Side-chain changes in a minibinder against a Centruroides replication protein A subunit

The starting design was a helical minibinder of 74 residues, modelled against the replication protein A 14 kDa subunit-like protein from Centruroides. All structures and binding effects here are predictions, so experiments might show something different.

Target sequence: MDGYSNQTTKYRINGTLLPQYQGKNVCLLGYVIQRDPNGMSFKLKASDNQIVVIQMKEPIQDSLEGLVEVQGTVTPRNSVLCDHYIEFPTDMASNFDANLYNEAVQLMARYPNYYITF

Starting binder sequence: MSEEEELSKLAKVFKAIAPYPVYSASQEVKKNKGKFSKSIKEAYKKEFELYLKPDFPISPEIQEMIKEMIKELQ

Structure prediction before any mutation:
């Protein structure tokens, strides 16, 4: 029994696509814009400027800011239940072109078998 | 736009944004490889090897990150 069972398909999406991916595993990249004081949720501004609620399974232990990719499952309420997140270094965050990234996401949604990442 | 034109555009746009999904994948592999089953490791390696094909639209720098991820999955 491995301890990590959701490694095959993760869909790289933006905020607008959330309703189409309910129950599926997604990668959602954006800027952290607000944290709840209890550490159990935060808001992410996705590449299409949509504000997405991220729900945590465990309280956030560190500072969490800047450009982040959340990997998790889209809930029936169109939030993302976070399995884990990746924080990008400051130089990558500074160079991030949200519009270009969003264009890629829209095309990847139309062609979901290309450029799969884990 | 035809499917061929859209796929050509996807290749160009993916090349430009590739550092972000590749960085995320590299961090996930580094953090979680001890939890991966053998079959999951093989699935990751198979997918990463597709990105190393000569006509895949990524830079040499990104190719090196992918090669390191394959090594981490040994």
């Amino acid at each position: 029994m491995d301890g990590y069972s959701n490694q095959t398909t993760k869909y790289r999406i933006n905020g607008t696509l959330l309703p189409q991916y309910q129950g599926k595993n997604v990668c959602l990249l954006g800027y952290v814009i607000q944290r709840d004081p209890n550490g159990m949720s935060f808001k992410l501004k996705a590449s299409d400027n949509q504000i997405v609620v991220i729900q945590m399974k465990e309280p956030i232990q560190d500072s969490l800011e800047g450009l982040v990719e959340v990997q998790g499952t889209v809930t029936p309420r169109n939030s993302v239940l976070c399995d884990h997140y990746i924080e990008f270094p400051t130089d990558m965050a500074s160079n991030f072109d949200a519009n270009l990234y969003n264009e890629a996401v829209q095309l990847m949604a139309r062609y979901p078998n290309y450029y799969i990442t884990f | 736009m035809s499917e061929e034109e859209e796929l050509s555009k996807l290749a160009k746009v993916f090349k430009a944004i590739a550092p972000y999904p590749v960085y995320s994948a590299s961090q996930e592999v580094k953090k979680n490889k001890g939890k991966f089953s053998k079959s999951i490791k093989e699935a990751y390696k198979k997918e990463f090897e597709l990105y190393l094909k000569p006509d895949f639209p990524i830079s040499p720098e990104i190719q090196e990150m992918i090669k390191e991820m394959i090594k981490e999955l040994q």

The binder's first helix supplied most of the interface. Its Leu7, Leu10, Val13, Phe14 and Ile17 lay along a target helix and the following loop, from Leu100 to Tyr115. Farther on, binder Tyr20 and Tyr23 met a nonpolar patch around target Phe88 and Met92, while the second helix reached target Ile116 and Phe118.

Each variant was made from, and compared with, the best design so far, called the reference. All changes were in the binder.

The first variant carried Lys9→Tyr + Tyr20→Phe, and predicted binding held, leaving the starting design as the reference. Binder Tyr9 replaced a salt bridge to target Glu103 with a hydrogen bond and packing. Binder Phe20 still touched target Leu67, Phe88, Met92 and Phe96 but, lacking a hydroxyl, lost the hydrogen bonds to the Met92 and Phe96 backbone. The ring may have mattered more than the hydroxyl, although the two changes could have offset each other.

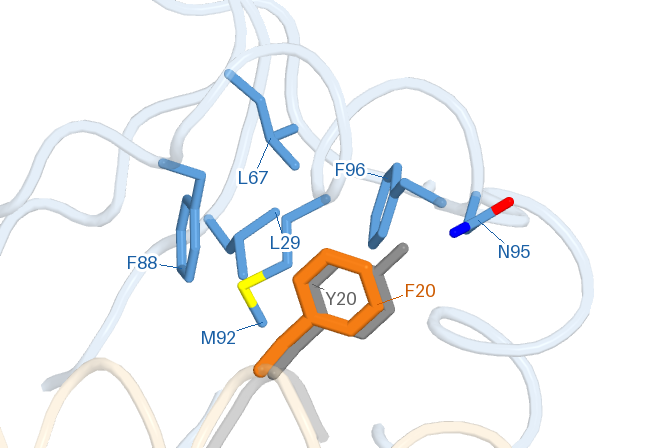
Tyr20→Phe near target Leu67, Phe88, Met92 and Phe96, with the old side chain gray, the new one orange and target residues blue. Throughout, dashed lines are the polar contacts of just the one model drawn; only those that persist from model to model count as bonds in the text.

Following Lys9→His + Lys35→Glu, the binder was predicted to bind more strongly, and this became the reference. Binder His9 hydrogen-bonded to target Glu103 and lay against both it and Leu107. Elsewhere, binder Phe14 gained target Met108 and Thr117 as neighbours. Position 35 made no lasting contact with either side chain, but reversing a charge can act at a distance, so neither change could be credited alone.

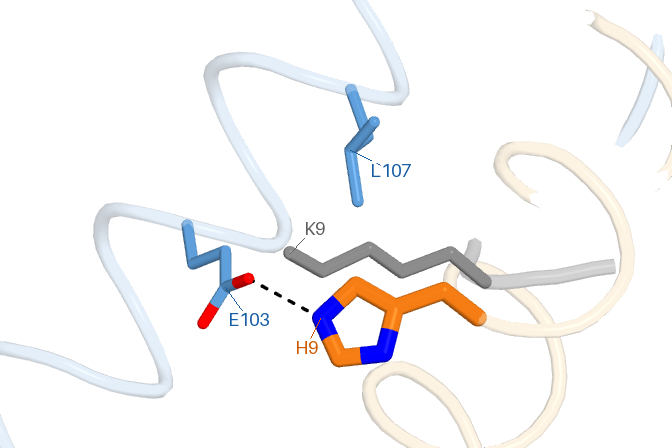
Lys9→His beside target Glu103 and Leu107.

Set against this reference, Ile40→Val was indistinguishable in computed binding and was not kept. Isoleucine had rested on target Tyr4, which the shorter valine only grazed, suggesting that this contact contributed little.

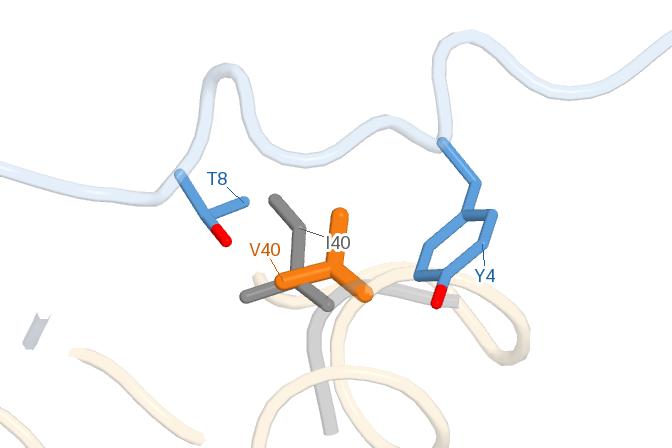
Ile40→Val with target Tyr4 and Thr8.

Next came Glu47→Asp, which improved predicted binding and was carried forward. Both side chains sat against target Phe118, so the contacts did not explain the gain. Aspartate keeps the negative charge on a side chain one methylene shorter, and it may have placed that charge better among the nearby target loops.

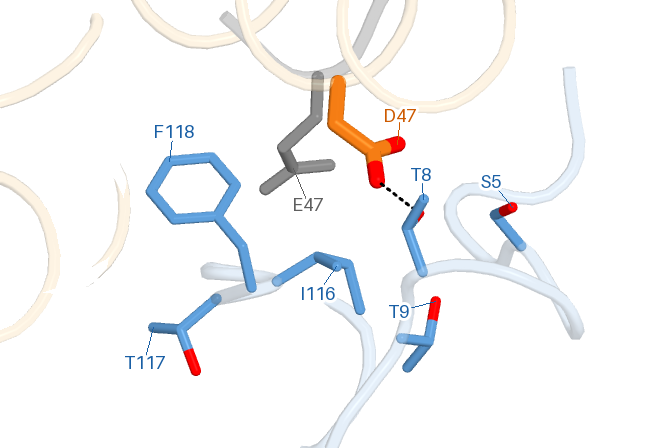
Glu47→Asp among target Ser5, Thr8, Thr9, Ile116 and Phe118.

After Pro21→Thr + Tyr23→Arg, the binder was expected to bind far more weakly, and the pair was discarded. Binder Arg23 stayed on target Phe88, Pro89 and Met92 but lost Ile86. Binder Thr21 kept target Arg12 and exchanged Thr117 for Phe118, while binder Tyr51 lost its hydrogen bond to the target Ile116 backbone. A charge on a nonpolar patch is a plausible cause, but removing proline could also have altered the helix's shape.

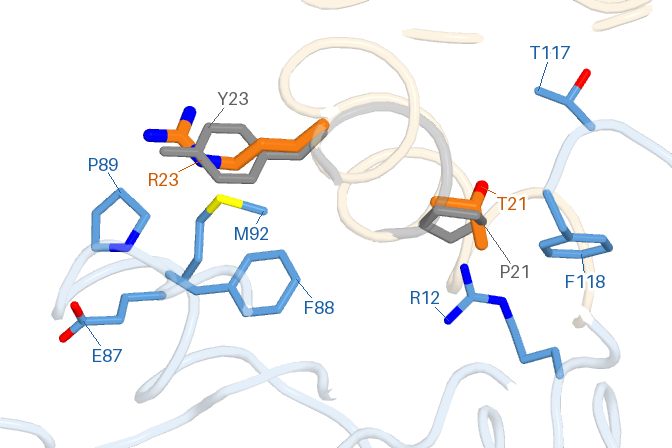
Pro21→Thr + Tyr23→Arg with target Arg12, Phe88, Pro89, Met92, Thr117 and Phe118.

Compared with the reference, Leu10→Lys was far inferior in modelled binding. Leucine had touched target Leu107 and Tyr115, whereas lysine kept only Leu107. Binder Glu3 and Leu7 also came away from target Tyr111, and Leu7 from Tyr114. This hydrophobic site probably offered a charged amine little to compensate for leaving water.

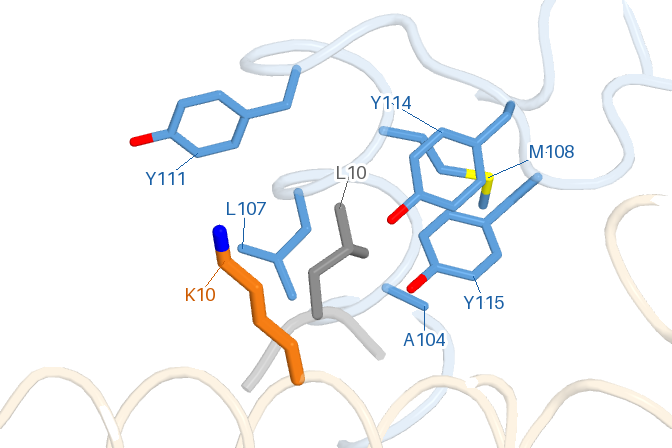
Leu10→Lys amid target Leu107, Met108, Tyr111, Tyr114 and Tyr115.

With Asp47→Gln, predicted binding worsened, so aspartate stayed. Glutamine still met target Phe118, although binder Pro21 lost touch with target Arg12. Both glutamate and glutamine had now fared worse than aspartate, hinting at a preference for a short acidic side chain that contact with Phe118 alone could not explain.

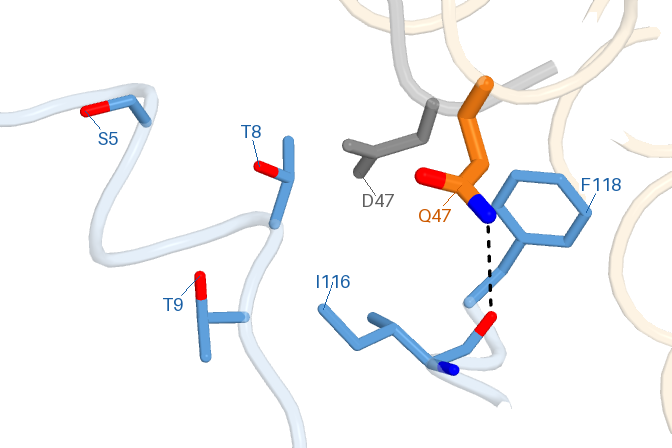
Asp47→Gln near target Thr8, Thr9, Ile116 and Phe118.

Following Leu10→Ile + Gln27→Val, computed binding was much weaker, and neither change was kept. Binder Val27 preserved the contact with target Ile86. Binder Ile10 held target Leu107 but traded Tyr115 for Tyr111 and Tyr114. Binder Glu3 and Leu7 again left target Tyr111, and binder Glu6 lost its salt bridge to target Arg110. Isoleucine branches closer to the backbone than leucine, so shape may have mattered alongside hydrophobicity, though valine could have shared the blame.

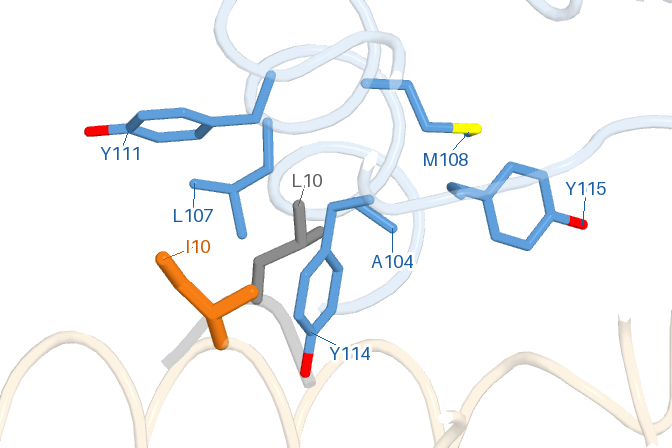
Leu10→Ile with target Leu107, Tyr111, Tyr114 and Tyr115.

The Ser24→Ala variant was about level with the reference in predicted binding and did not replace it. Alanine gave up serine's hydrogen bond to target Glu69 and leaned on target Ile86 instead. Either that bond was worth little or the nonpolar contact made up for it.

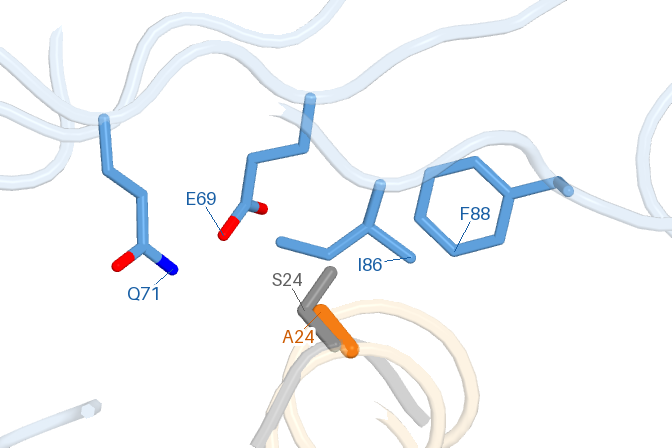
Ser24→Ala beside target Glu69, Gln71, Ile86 and Phe88.

For Leu7→Tyr, modelled binding worsened sharply, and leucine was retained. Tyrosine kept the contacts with target Tyr111 and Tyr114 and even added a hydrogen bond to the latter. Farther along the helix, however, binder Phe14 and Pro21 lost target Thr117, and Pro21 also lost target Arg12. The larger ring may have shifted the helix, gaining a local bond at the expense of the wider fit.

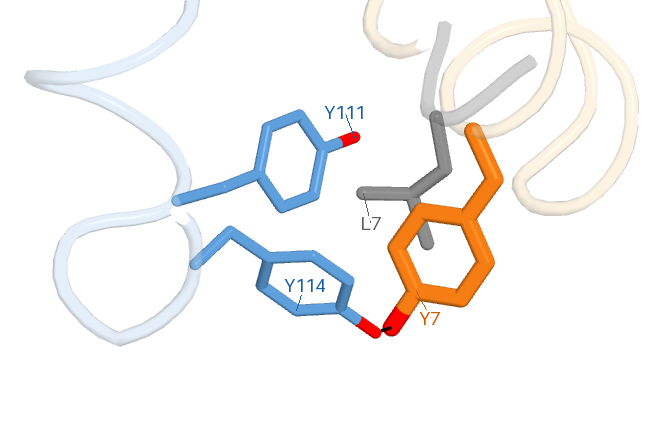
Leu7→Tyr against target Tyr111 and Tyr114.

After Val13→Arg + Asp47→Ser, the binder was predicted to bind more weakly, and the reference stood. Binder Arg13 kept valine's contacts with target Leu100 and Ala104 and formed a salt bridge to Glu103, but binder His9 lost its hold on that same glutamate. Binder Ser47 still touched target Phe118. Competition for one partner, loss of the charge at position 47, or both could account for the result.

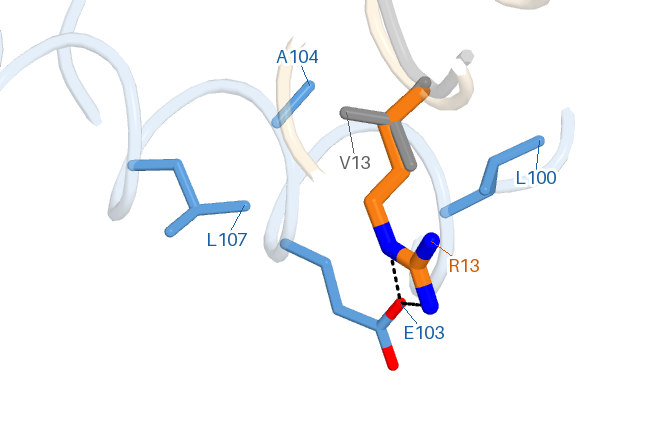
Val13→Arg with target Leu100, Glu103, Ala104 and Leu107.

Against the reference, Ile40→Leu + Asp47→Tyr proved far inferior in computed binding and was dropped. Binder Leu40 settled on target Tyr4 and Thr8, where isoleucine had only brushed Gln7 and Thr8, and binder Tyr47 reached target Ile116 as well as Phe118. Yet binder Ala25 and Phe48 lost target Phe118, and binder Tyr51 lost its hydrogen bond to the target Ile116 backbone. The bulky tyrosine may have crowded the target's C-terminal tail, though its effect was not isolated.

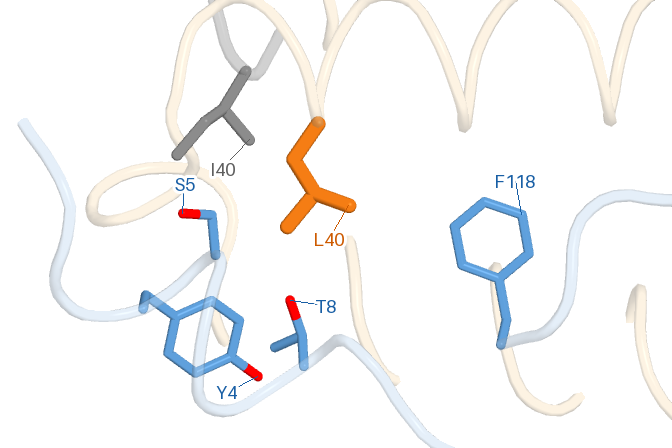
Ile40→Leu near target Tyr4, Ser5, Thr8 and Phe118, with the old binder laid onto the new pose.

In the case of Asn32→Phe, predicted binding held, and the change was not adopted. Asparagine had no stable partner on the target, whereas phenylalanine reached target Tyr4 and His84. Meanwhile, binder Pro21 lost target Thr117 and binder Asp47 lost target Phe118, which may have cancelled any benefit.

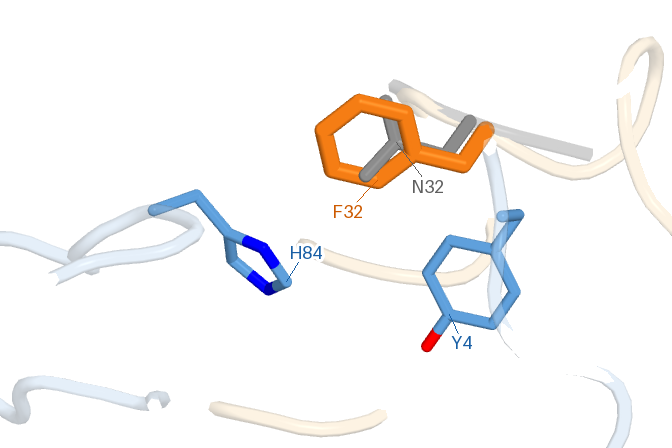
Asn32→Phe with target Tyr4 and His84.

Following Glu6→Arg, the binder was expected to bind about as strongly as before, so glutamate remained. Arginine kept the packing and hydrogen bond with target Tyr111 but lost Leu107, and the salt bridge with target Arg110 gave way to neighbouring positive charges. That bridge was apparently dispensable, perhaps because water screened the charges or because new contacts, such as binder Leu10 with target Tyr111, compensated.

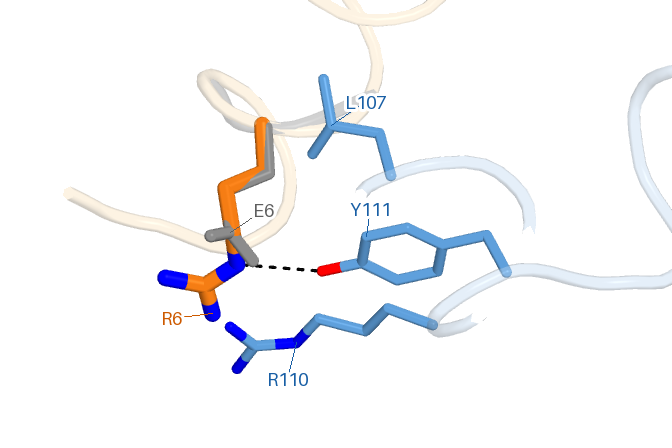
Glu6→Arg beside target Leu107, Arg110 and Tyr111.

Set against the reference, Glu28→Tyr was superior in predicted binding and took its place. Tyrosine surrendered a salt bridge to target Lys10 while staying against target His84. On the second helix, binder Lys46 gained target Tyr4, and binder Asp47 gained a hydrogen bond to target Asn6 and contact with Ile116. An aromatic ring may have suited the histidine better, or the benefit may have come through these more distant adjustments.

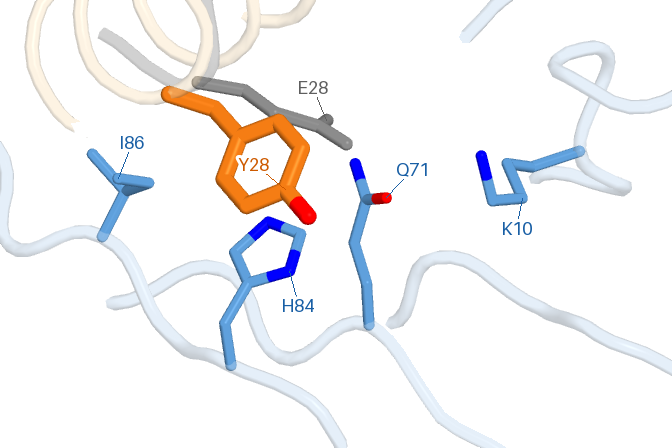
Glu28→Tyr among target Lys10, Gln71, His84 and Ile86.

With Tyr44→Leu, modelled binding worsened, and tyrosine was kept. It had rested on target Thr8, while leucine found no consistent partner. Binder Ser39 also lost a hydrogen bond to target Gln7, and binder Lys46 left target Tyr4. The ring's reach probably helped hold the target's N-terminal segment against the second helix.

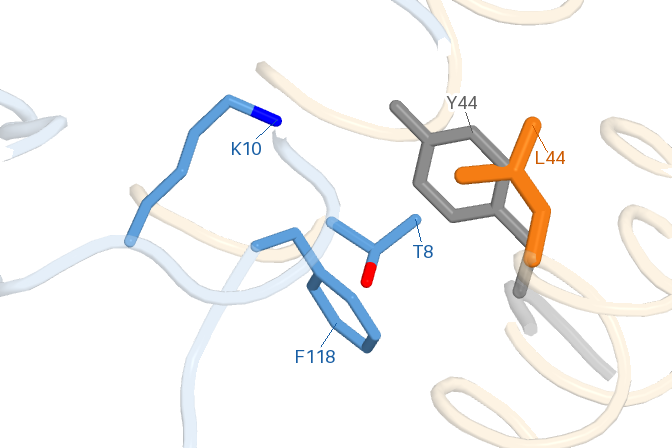
Tyr44→Leu near target Thr8, Lys10 and Phe118.

The best design overall therefore carried Lys9→His + Glu28→Tyr + Lys35→Glu + Glu47→Asp. Its predicted binding was far better than that of the starting design, and its interface was modelled with confidence.

Final binder sequence: MSEEEELSHLAKVFKAIAPYPVYSASQYVKKNKGEFSKSIKEAYKKDFELYLKPDFPISPEIQEMIKEMIKELQ

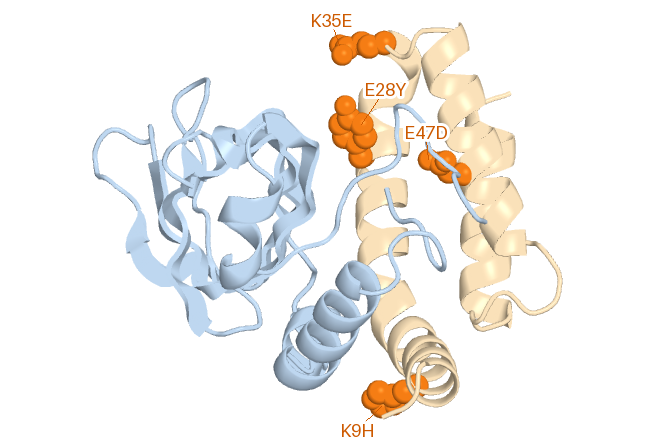
The final complex, with the target pale blue, the binder pale orange and side chains that differ from the start as orange spheres.

Taken together, the predictions favored a closely fitted nonpolar face, made of binder Leu7, Leu10, Val13, Phe14 and Ile17, along the target from Leu100 to Tyr115. Leucine was preferred at positions 7 and 10. Binder Tyr20 and Tyr23 covered the patch around target Phe88 and Met92, where aromatic rings appeared suitable, although both were changed only in pairs. Binder His9, hydrogen-bonded to target Glu103, was favored in combination with binder Glu35.

Toward the target's two ends, the predictions favored a ring at binder position 44 and a short acid at 47. In the final model, Asp47 hydrogen-bonded to target Tyr4, Asn6, Thr8 and Thr9 while touching Ile116 and Phe118, and binder Tyr51 held the target Ile116 backbone. Tyrosine was preferred to glutamate at binder position 28, beside target His84, while positions 6, 24, 32 and 40 tolerated the single changes tried.

The predictions argued against lysine at binder position 10, tyrosine at 7, leucine at 44 and longer side chains at 47. Less certainly, since they came in pairs, they also disfavored isoleucine at 10, arginine at 13 or 23, and replacing Pro21. An added hydrogen bond or salt bridge did not ensure better predicted binding, particularly when existing contacts were lost elsewhere.